# Mutating an antibody Fv against a BrnT family toxin

The target is a BrnT family toxin from a Vulcanimicrobiota bacterium.

Target sequence: MDEDDYRDDGYEWSEAKSADRMARSGFDFHAARRVLESDRYVERWDERHSGLDEERVVATGMLGPAYISVVYTPRGSRKRIISAFEADDDDIADFMVTYALE

Starting Fv, with each chain numbered sequentially: VH: EVQLLESGGGLVQPGGSLRLSCAASGFTFSKRRMNWVRQAPGKGLEWVSSISKSSSSTYYADSVKGRFTISRDNSKNTLYLQMNSLRAEDTAVYYCAGENRYGAMDVWGQGTTVTVSS VL: DIQMTQSPSSLSASVGDRVTITCRSSQRIRHNLNWYQQKPGKAPKLLIFVARRLQSGVPSRFRGSGSETDFTLTISGLQPEDSATYYCQQNNLYTSTFGGGTKVEIK

A model of the two together, with the target as the first chain:
């Protein structure tokens, strides 16, 4: 674990990666976790590999007016946020099918 | 063309061991999470175990924890279930199943029968 | 530890009927629910995933609905080939649980 990691009872992440996302996209992992906390998102397994041994989940939901995807891996009772970014069209469509017809 | 074929079932006495295999073809096996699901005679489906794409994580139903071990060999496109300390209630048809990217089991084998009886 | 309660356990209906099967989870599972069909002597077949998404090749008379804890599979215009047992399944990231099944018979 890097000394600069964020951690609390529910979440953990790299503060360096969080800051990089803020600089690139205008939101950080504190903001992205609100999607997971909202409990309004669709999930799928992350199909991109990468030779990592741990499984990753892609959760797509809304942050204000925007659609974002939050990539996380479970860590016991916590979720480690690995990355977050603007959602692609297929994940937005999955969200819309799930919630727009309710 | 997508196929899963289970083998290794048979008759075994209580306390015995058995190893099931599931041979996969027609899809990229190493990119799918895999599962074992069983069905006792006249009963419903019961999830038994799952394994991540790289084997980094394995999960088990409480009824089999400590007795069953799921594994896979991605170079051979094969899923395994090692069953030890078998009990009469383990008697079932055992299916292997592959997940789609949303975790639903969209590919199933035809099953192999395990009978645990004196 | 999520329990799935499926009802009814069996039903009998006529060709052309609208049939409704329900599944209730003991905890909120958002839309992480799948439906399977199993005919005697055959492996299960995926019908619906993510509560509402129809699997490729499945007839449009099958429809999934619901969210959170209460889910429904509806067959509109029941056909003879729909005689089968239907299972719901929750799928969290770690473990999975099937409902007890609903046997659908044609009168």
């Amino acid at each position: 674990m890097d000394e600069d990691d964020y951690r609390d009872d529910g979440y953990e992440w790299s503060e360096a990666k969080s800051a990089d996302r803020m600089a690139r996209s205008g939101f950080d992992f504190h903001a992205a976790r609100r999607v997971l906390e909202s409990d309004r998102y669709v999930e799928r397994w992350d199909e991109r590999h990468s030779g990592l041994d741990e499984e990753r989940v892609v959760a797509t939901g809304m942050l204000g007016p925007a659609y974002i995807s939050v990539v996380y891996t479970p860590r016991g009772s916590r979720k480690r946020i690995i990355s977050a970014f603007e959602a692609d069209d297929d994940d937005i469509a999955d969200f819309m099918v799930t919630y727009a017809l309710e | 063309e997508v196929q899963l074929l289970e083998s290794g079932g048979g008759l075994v006495q209580p306390g015995g061991s058995l190893r099931l295999s599931c041979a996969a073809s027609g899809f990229t096996f190493s990119k799918r999470r895999m599962n074992w699901v069983r069905q006792a005679p006249g009963k419903g489906l019961e999830w038994v175990s799952s394994i991540s794409k790289s084997s980094s994580s394995t999960y088990y139903a409480d009824s089999v924890k400590g007795r069953f071990t799921i594994s896979r060999d991605n170079s051979k496109n094969t899923l395994y279930l090692q069953m030890n300390s078998l009990r009469a209630e383990d008697t079932a048809v055992y299916y292997c199943a592959g997940e789609n990217r949303y975790g639903a089991m969209d590919v199933w084998g035809q099953g192999t029968t395990v009978t645990v009886s004196s | 530890d999520i329990q799935m309660t499926q009802s009814p356990s069996s039903l009998s209906a006529s060709v052309g009927d609208r049939v409704t099967i329900t599944c209730r989870s003991s905890q909120r599972i958002r839309h992480n629910l799948n439906w399977y069909q199993q005919k005697p002597g055959k492996a299960p077949k995926l019908l619906i995933f993510v509560a509402r998404r129809l699997q490729s090749g499945v007839p449009s008379r099958f429809r999934g609905s619901g969210s959170e804890t209460d889910f429904t599979l509806t067959i509109s215009g029941l056909q003879p080939e729909d005689s089968a047992t239907y299972y719901c399944q929750q799928n969290n990231l770690y473990t999975s649980t099937f409902g007890g099944g609903t046997k659908v018979e044609i009168k």

All structures and binding effects here are predicted by computer, not measured.

## Heavy S56R

What does an arginine do at heavy position 56, in CDR-H2?

Result: Predicted binding is reduced relative to the starting design, our first reference. The serine rests against target D53 and hydrogen-bonds to its backbone. Arginine might seem a natural partner for an aspartate, but the candidate cannot be placed reliably on the target. The long side chain may not fit this close approach.

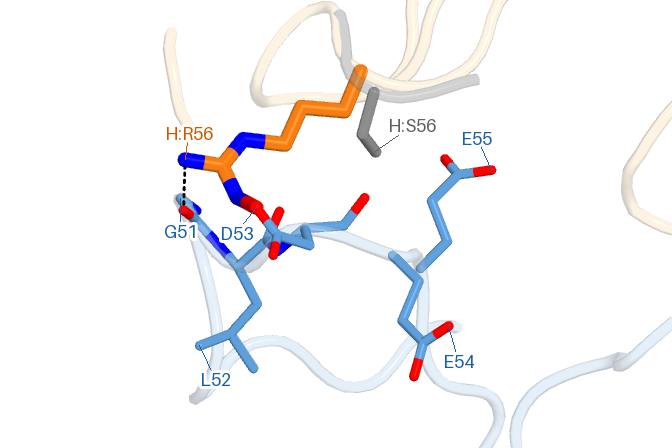
Heavy S56R near target D53 and E55, with the old side chain gray, the new one orange and target residues blue. Each close-up shows one of several predicted models, with close polar atoms joined by dashes; the text counts only contacts that most of the models share.

## Light R30P

How does proline compare with arginine in CDR-L1?

Result: The calculation disfavors it. Light R30 forms salt bridges with target D39 and E43 and hydrogen-bonds to target Y41. Proline offers neither a charge nor a hydrogen-bond donor, and it constrains the backbone. Either could explain why no dependable binding mode emerges.

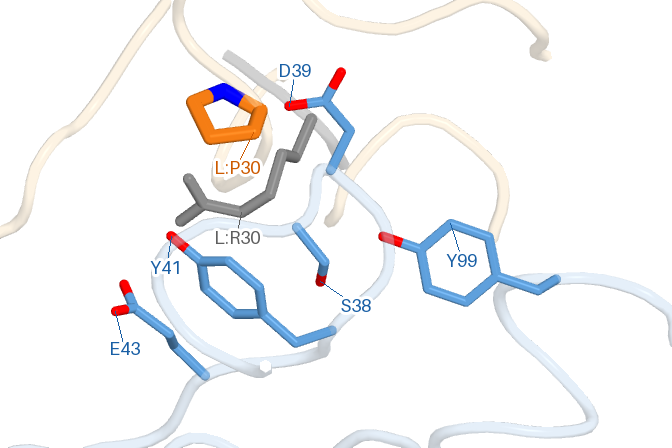
Light R30P with target D39, Y41 and E43.

## Light R53H

What happens when histidine replaces this CDR-L2 arginine?

Result: Predicted binding is improved. The salt bridge to target D94 gives way to a hydrogen bond with that residue's backbone, and the ring lies against target D94 and V97. Neighboring light R52 also settles onto target V97 and T98. A compact polar ring seems to suit this helix better than a long charged arm. This candidate becomes the reference.

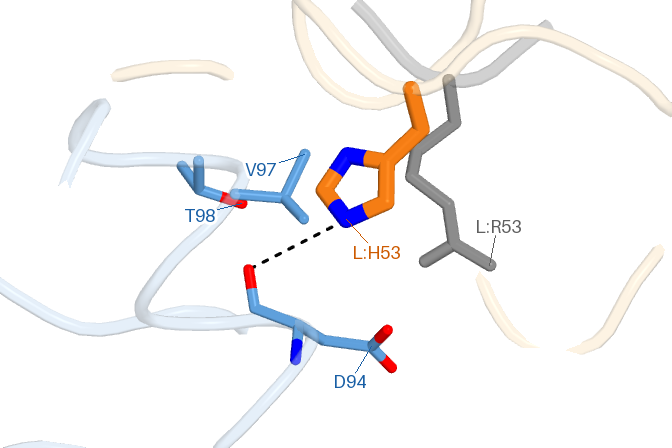
Light R53H beside target D94, V97 and T98.

## Heavy S52Y

What is the effect of tyrosine at heavy position 52, in CDR-H2?

Result: This candidate is expected to be a much weaker binder. The small serine sits against target E55, whereas the tyrosine version yields no trustworthy complex. The ring may be hard to accommodate with its present neighbors, though there are no contacts to confirm that.

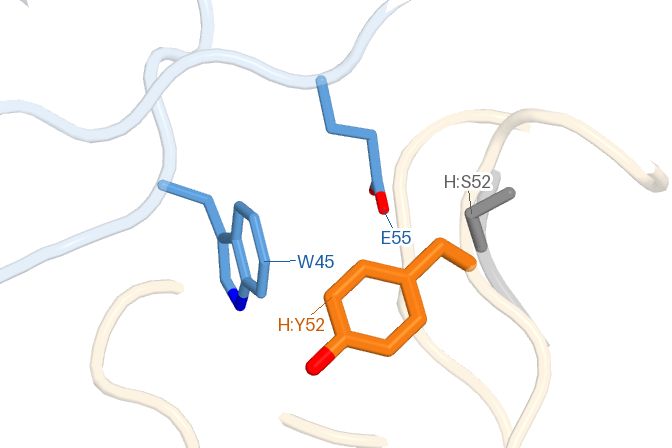
Heavy S52Y, overlaid on the earlier design's pose, with target W45 and E55.

## Light H31R

How does arginine fare in place of the CDR-L1 histidine?

Result: It is inferior by the score. Like histidine, it leans on target T98 and Y99, and it adds a hydrogen bond to Y99 and a salt bridge to target E102. Elsewhere, however, light R28 and R30 stop nestling against target D39, and heavy R101 loses a salt bridge to target D94. Those losses may outweigh the gains.

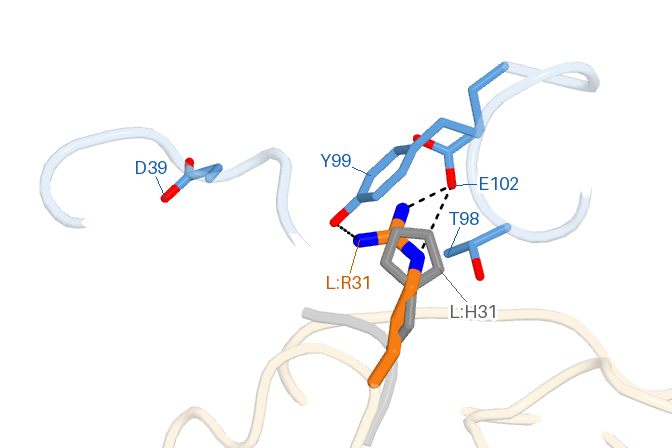
Light H31R among target D39, T98, Y99 and E102.

## Heavy S52Y, R101K and G103F

What if the CDR-H2 tyrosine comes with two mutations in CDR-H3?

Result: The combination is predicted to be beneficial. Heavy F103 covers target E43, R44 and W45, where glycine made no lasting contact. Heavy Y52 now lies against target W45 and E55. Heavy K101 keeps the arginine's backbone hydrogen bond to W45 but loses its salt bridges to target E47, D91 and D94.

Added aromatic surface around W45 plausibly compensates, although no single mutation can be credited. Since S52Y alone was strongly disfavored, its effect appears to depend on its company. All three mutations enter the reference.

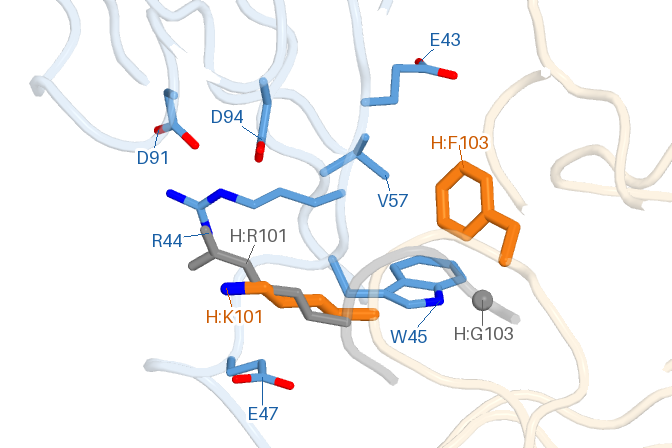
Heavy R101K and G103F with target E43, R44, W45 and E47.

## Light H31N

What does asparagine do at light position 31?

Result: Predicted binding is sharply reduced. Histidine touches target T98 and Y99 and hydrogen-bonds to the T98 backbone. Asparagine still bonds to T98 but loses Y99. Light V50 also leaves T98, and light E68 comes near the like-charged target D39. In this setting, the smaller residue seems to loosen the light chain's hold on the helix.

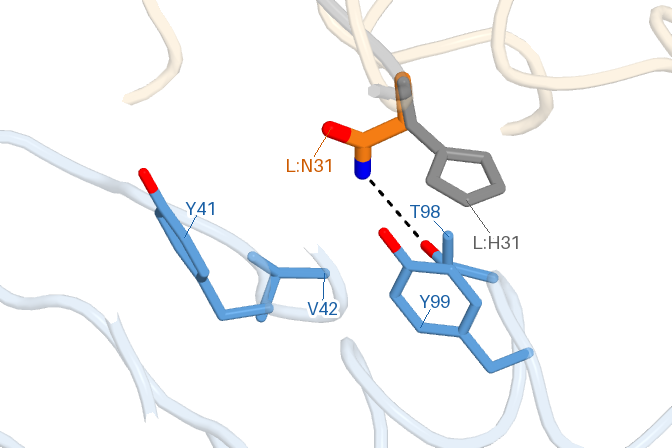
Light H31N with target Y41, T98 and Y99.

## Heavy S54L

How does leucine compare with serine at this CDR-H2 position?

Result: The mutation is predicted to be neutral. Leucine keeps the backbone hydrogen bond to target E55 and trades the serine's side-chain bond for close contact with target E54 and E55. Elsewhere, heavy K101 gains a salt bridge to target E47 while light R28 loses one to target D39. The exchanges appear to cancel, and the reference keeps serine.

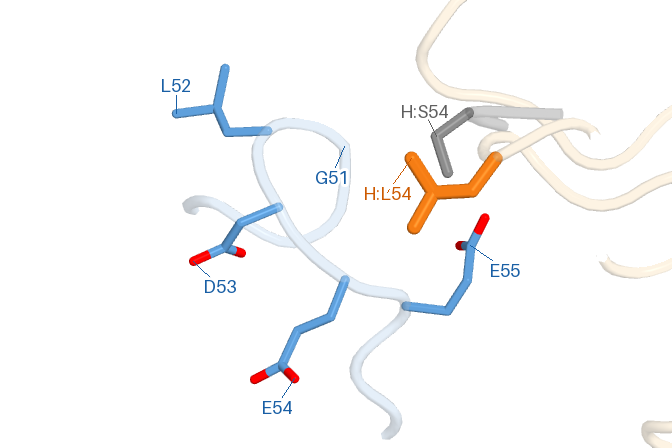
Heavy S54L beside target E54 and E55.

## Heavy Y102I

What follows from swapping the CDR-H3 tyrosine for isoleucine?

Result: The calculation strongly disfavors the swap. Tyrosine lies across target R44 and D94 and hydrogen-bonds to D94, linking a strand to a helix. Isoleucine touches only R44. Being shorter and nonpolar, it cannot supply the bond to D94, which probably accounts for much of the loss.

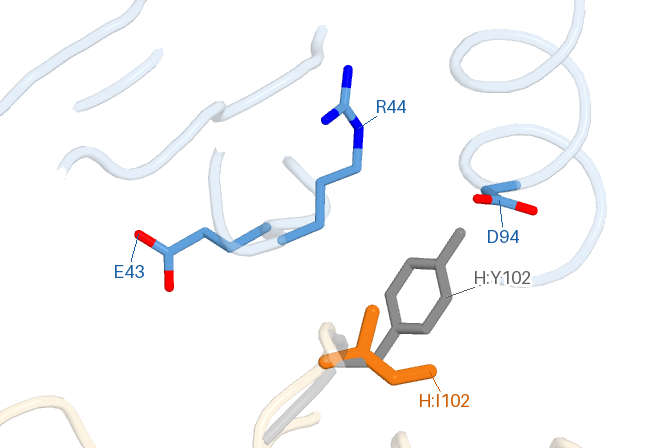
Heavy Y102I with target R44 and D94.

## Heavy K53A

What happens when this CDR-H2 lysine is trimmed to alanine?

Result: The candidate is superior by the score. Lysine makes a salt bridge and a backbone hydrogen bond with target E55, while alanine only grazes target G51 and E55. The contacts do not explain the gain, though shedding a long, flexible side chain might let the loop settle more easily. K53A is carried forward.

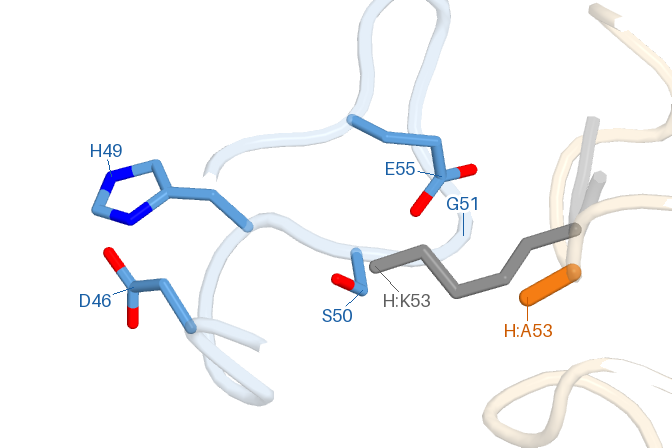
Heavy K53A near target G51 and E55.

## Heavy S54T with light R30L and H31N

How do these CDR-H2 and CDR-L1 mutations behave together?

Result: They are predicted to be highly deleterious. In the reference, heavy S54 hydrogen-bonds to target L52 and E55, light R30 engages target Y41 and E43, and light H31 rests on target T98 and Y99. The candidate has no convincing placement. Losing R30 is a reasonable suspect, given the proline result, but the three effects cannot be separated.

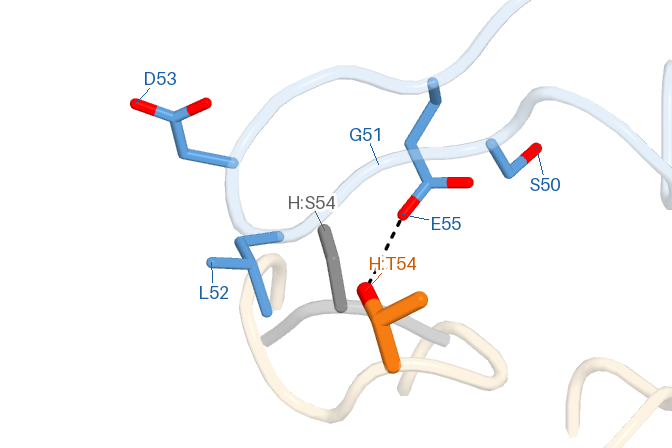
Heavy S54T with target G51, L52 and E55.

## Light Y94D

What does aspartate do in place of the CDR-L3 tyrosine?

Result: Predicted binding is essentially unchanged. Tyrosine touches target P74, and aspartate finds no consistent partner. Giving up a whole ring at so little cost suggests that this contact is peripheral. The reference retains tyrosine.

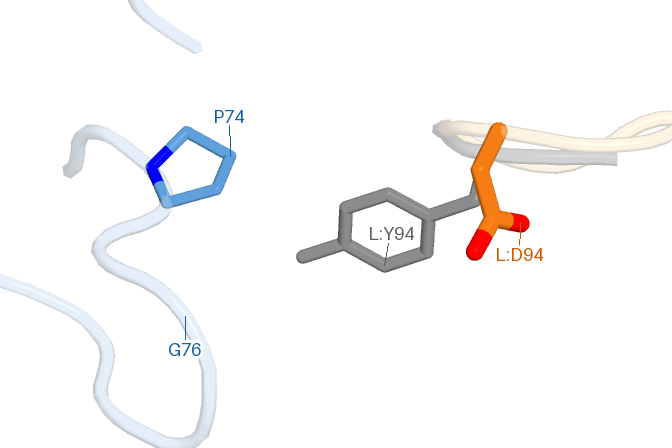
Light Y94D near target P74 and G76.

## Heavy Y102D

And what does aspartate do at heavy position 102?

Result: A far weaker binder is expected, and the complex can no longer be modelled with confidence. Aspartate removes the ring that lay against target R44 and replaces a hydrogen-bond donor with a negative charge near target D94. Both are likely to hurt.

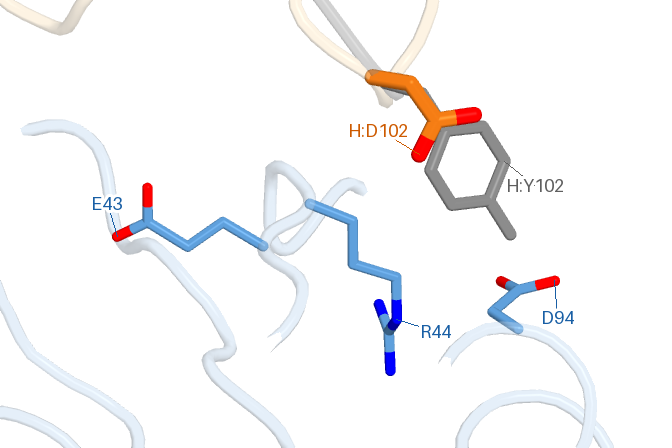
Heavy Y102D with target E43, R44 and D94.

## Heavy N100V with light H31F and H53T

What comes of changing CDR-H3, CDR-L1 and CDR-L2 at once?

Result: The candidate is markedly inferior by the score. Heavy V100, like the asparagine before it, hardly reaches the target, and light F31 keeps the contacts with target T98 and Y99. Light T53 merely brushes target V97, giving up the histidine's hydrogen bonds to target D94 and T98. Heavy S54 also loses bonds to target L52 and E55. H53T is the most visible local loss, but it is not tested alone.

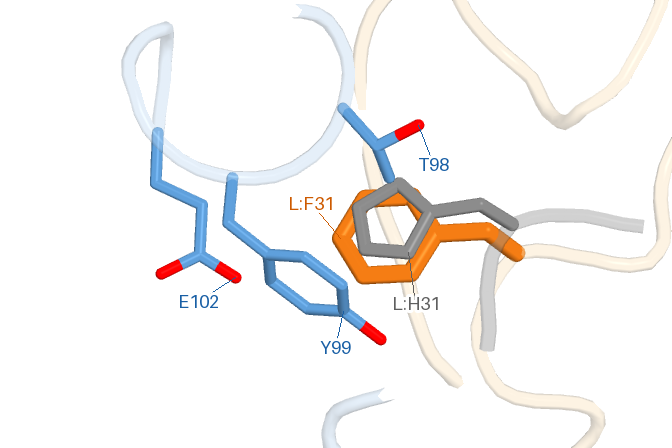
Light H31F beside target T98, Y99 and E102.

## Light H31N, with alanine at heavy 53

How does this asparagine behave in the current reference?

Result: The calculation favors it. Histidine simply rests on target T98 and Y99. Asparagine stays against T98 and hydrogen-bonds to both Y99 and the backbone of target Y41, while light R30 moves into closer contact with target E43. The amide now bridges the helix and a neighboring loop, which it did not do in its earlier solo test.

The only sequence difference from that strongly disfavored candidate is heavy K53A, on the other chain. A subtle change in seating could be responsible, but the link is unclear. H31N joins the reference.

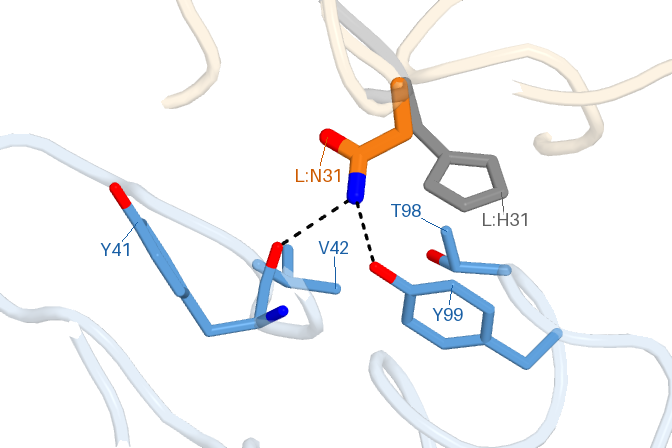
Light H31N with target Y41, V42, T98 and Y99.

## Heavy Y102F

What is the effect of removing just the hydroxyl from heavy Y102?

Result: Predicted binding is greatly reduced. Phenylalanine still lies against target R44 and D94, but the hydrogen bond to D94 is gone. The Fv shifts, with heavy R33 and Y52 leaving target W45 and heavy S54 leaving target G51. Together with the isoleucine and aspartate results, this suggests that the hydroxyl helps position the whole heavy chain.

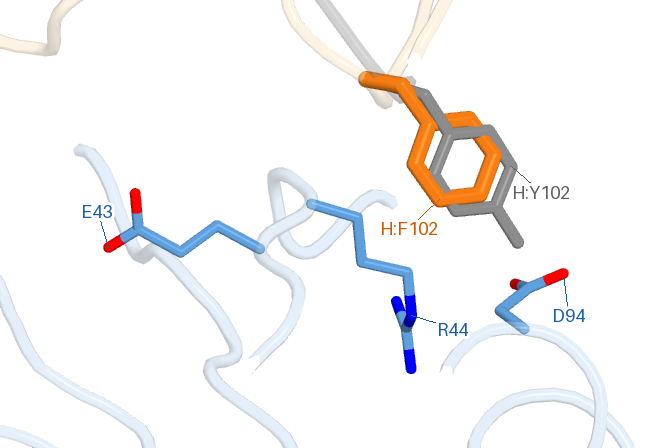
Heavy Y102F with target R44 and D94.

## The resulting design

The best design carries heavy S52Y, K53A, R101K and G103F with light H31N and R53H. It is expected to be a much stronger binder than the start, and its interface is modelled with confidence.

Final sequence: VH: EVQLLESGGGLVQPGGSLRLSCAASGFTFSKRRMNWVRQAPGKGLEWVSSIYASSSSTYYADSVKGRFTISRDNSKNTLYLQMNSLRAEDTAVYYCAGENKYFAMDVWGQGTTVTVSS VL: DIQMTQSPSSLSASVGDRVTITCRSSQRIRNNLNWYQQKPGKAPKLLIFVARHLQSGVPSRFRGSGSETDFTLTISGLQPEDSATYYCQQNNLYTSTFGGGTKVEIK

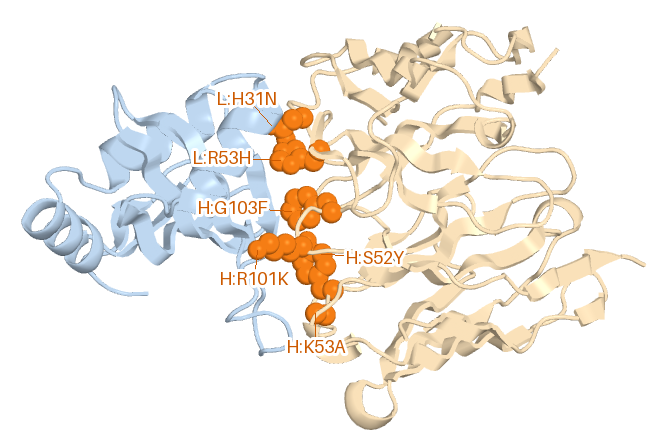
The final complex, with the target pale blue, the Fv pale orange and side chains that differ from the start as orange spheres.

## What this target wants

The predictions favor aromatic coverage of the target strand from E43 to W45. Heavy Y102 is the clearest requirement, with its ring against target R44 and its hydroxyl bonded to target D94. Heavy Y52 and F103 surround target W45, although they are favored only as a set with heavy K101.

On the target helix from D94 to Y99, the calculations prefer compact hydrogen-bonding side chains: histidine at light 53 and, once heavy 53 is alanine, asparagine at light 31. Light R30 is worth keeping for the acidic patch at target D39 and E43. Heavy 54 tolerates leucine, and light 94 tolerates aspartate.

The predictions argue against replacing heavy Y102 or light R30, adding heavy Y52 alone, or placing arginine at heavy 56 or light 31. Although the target is acidic, extra positive charge is no dependable route to better predicted binding, and several favored candidates give up salt bridges.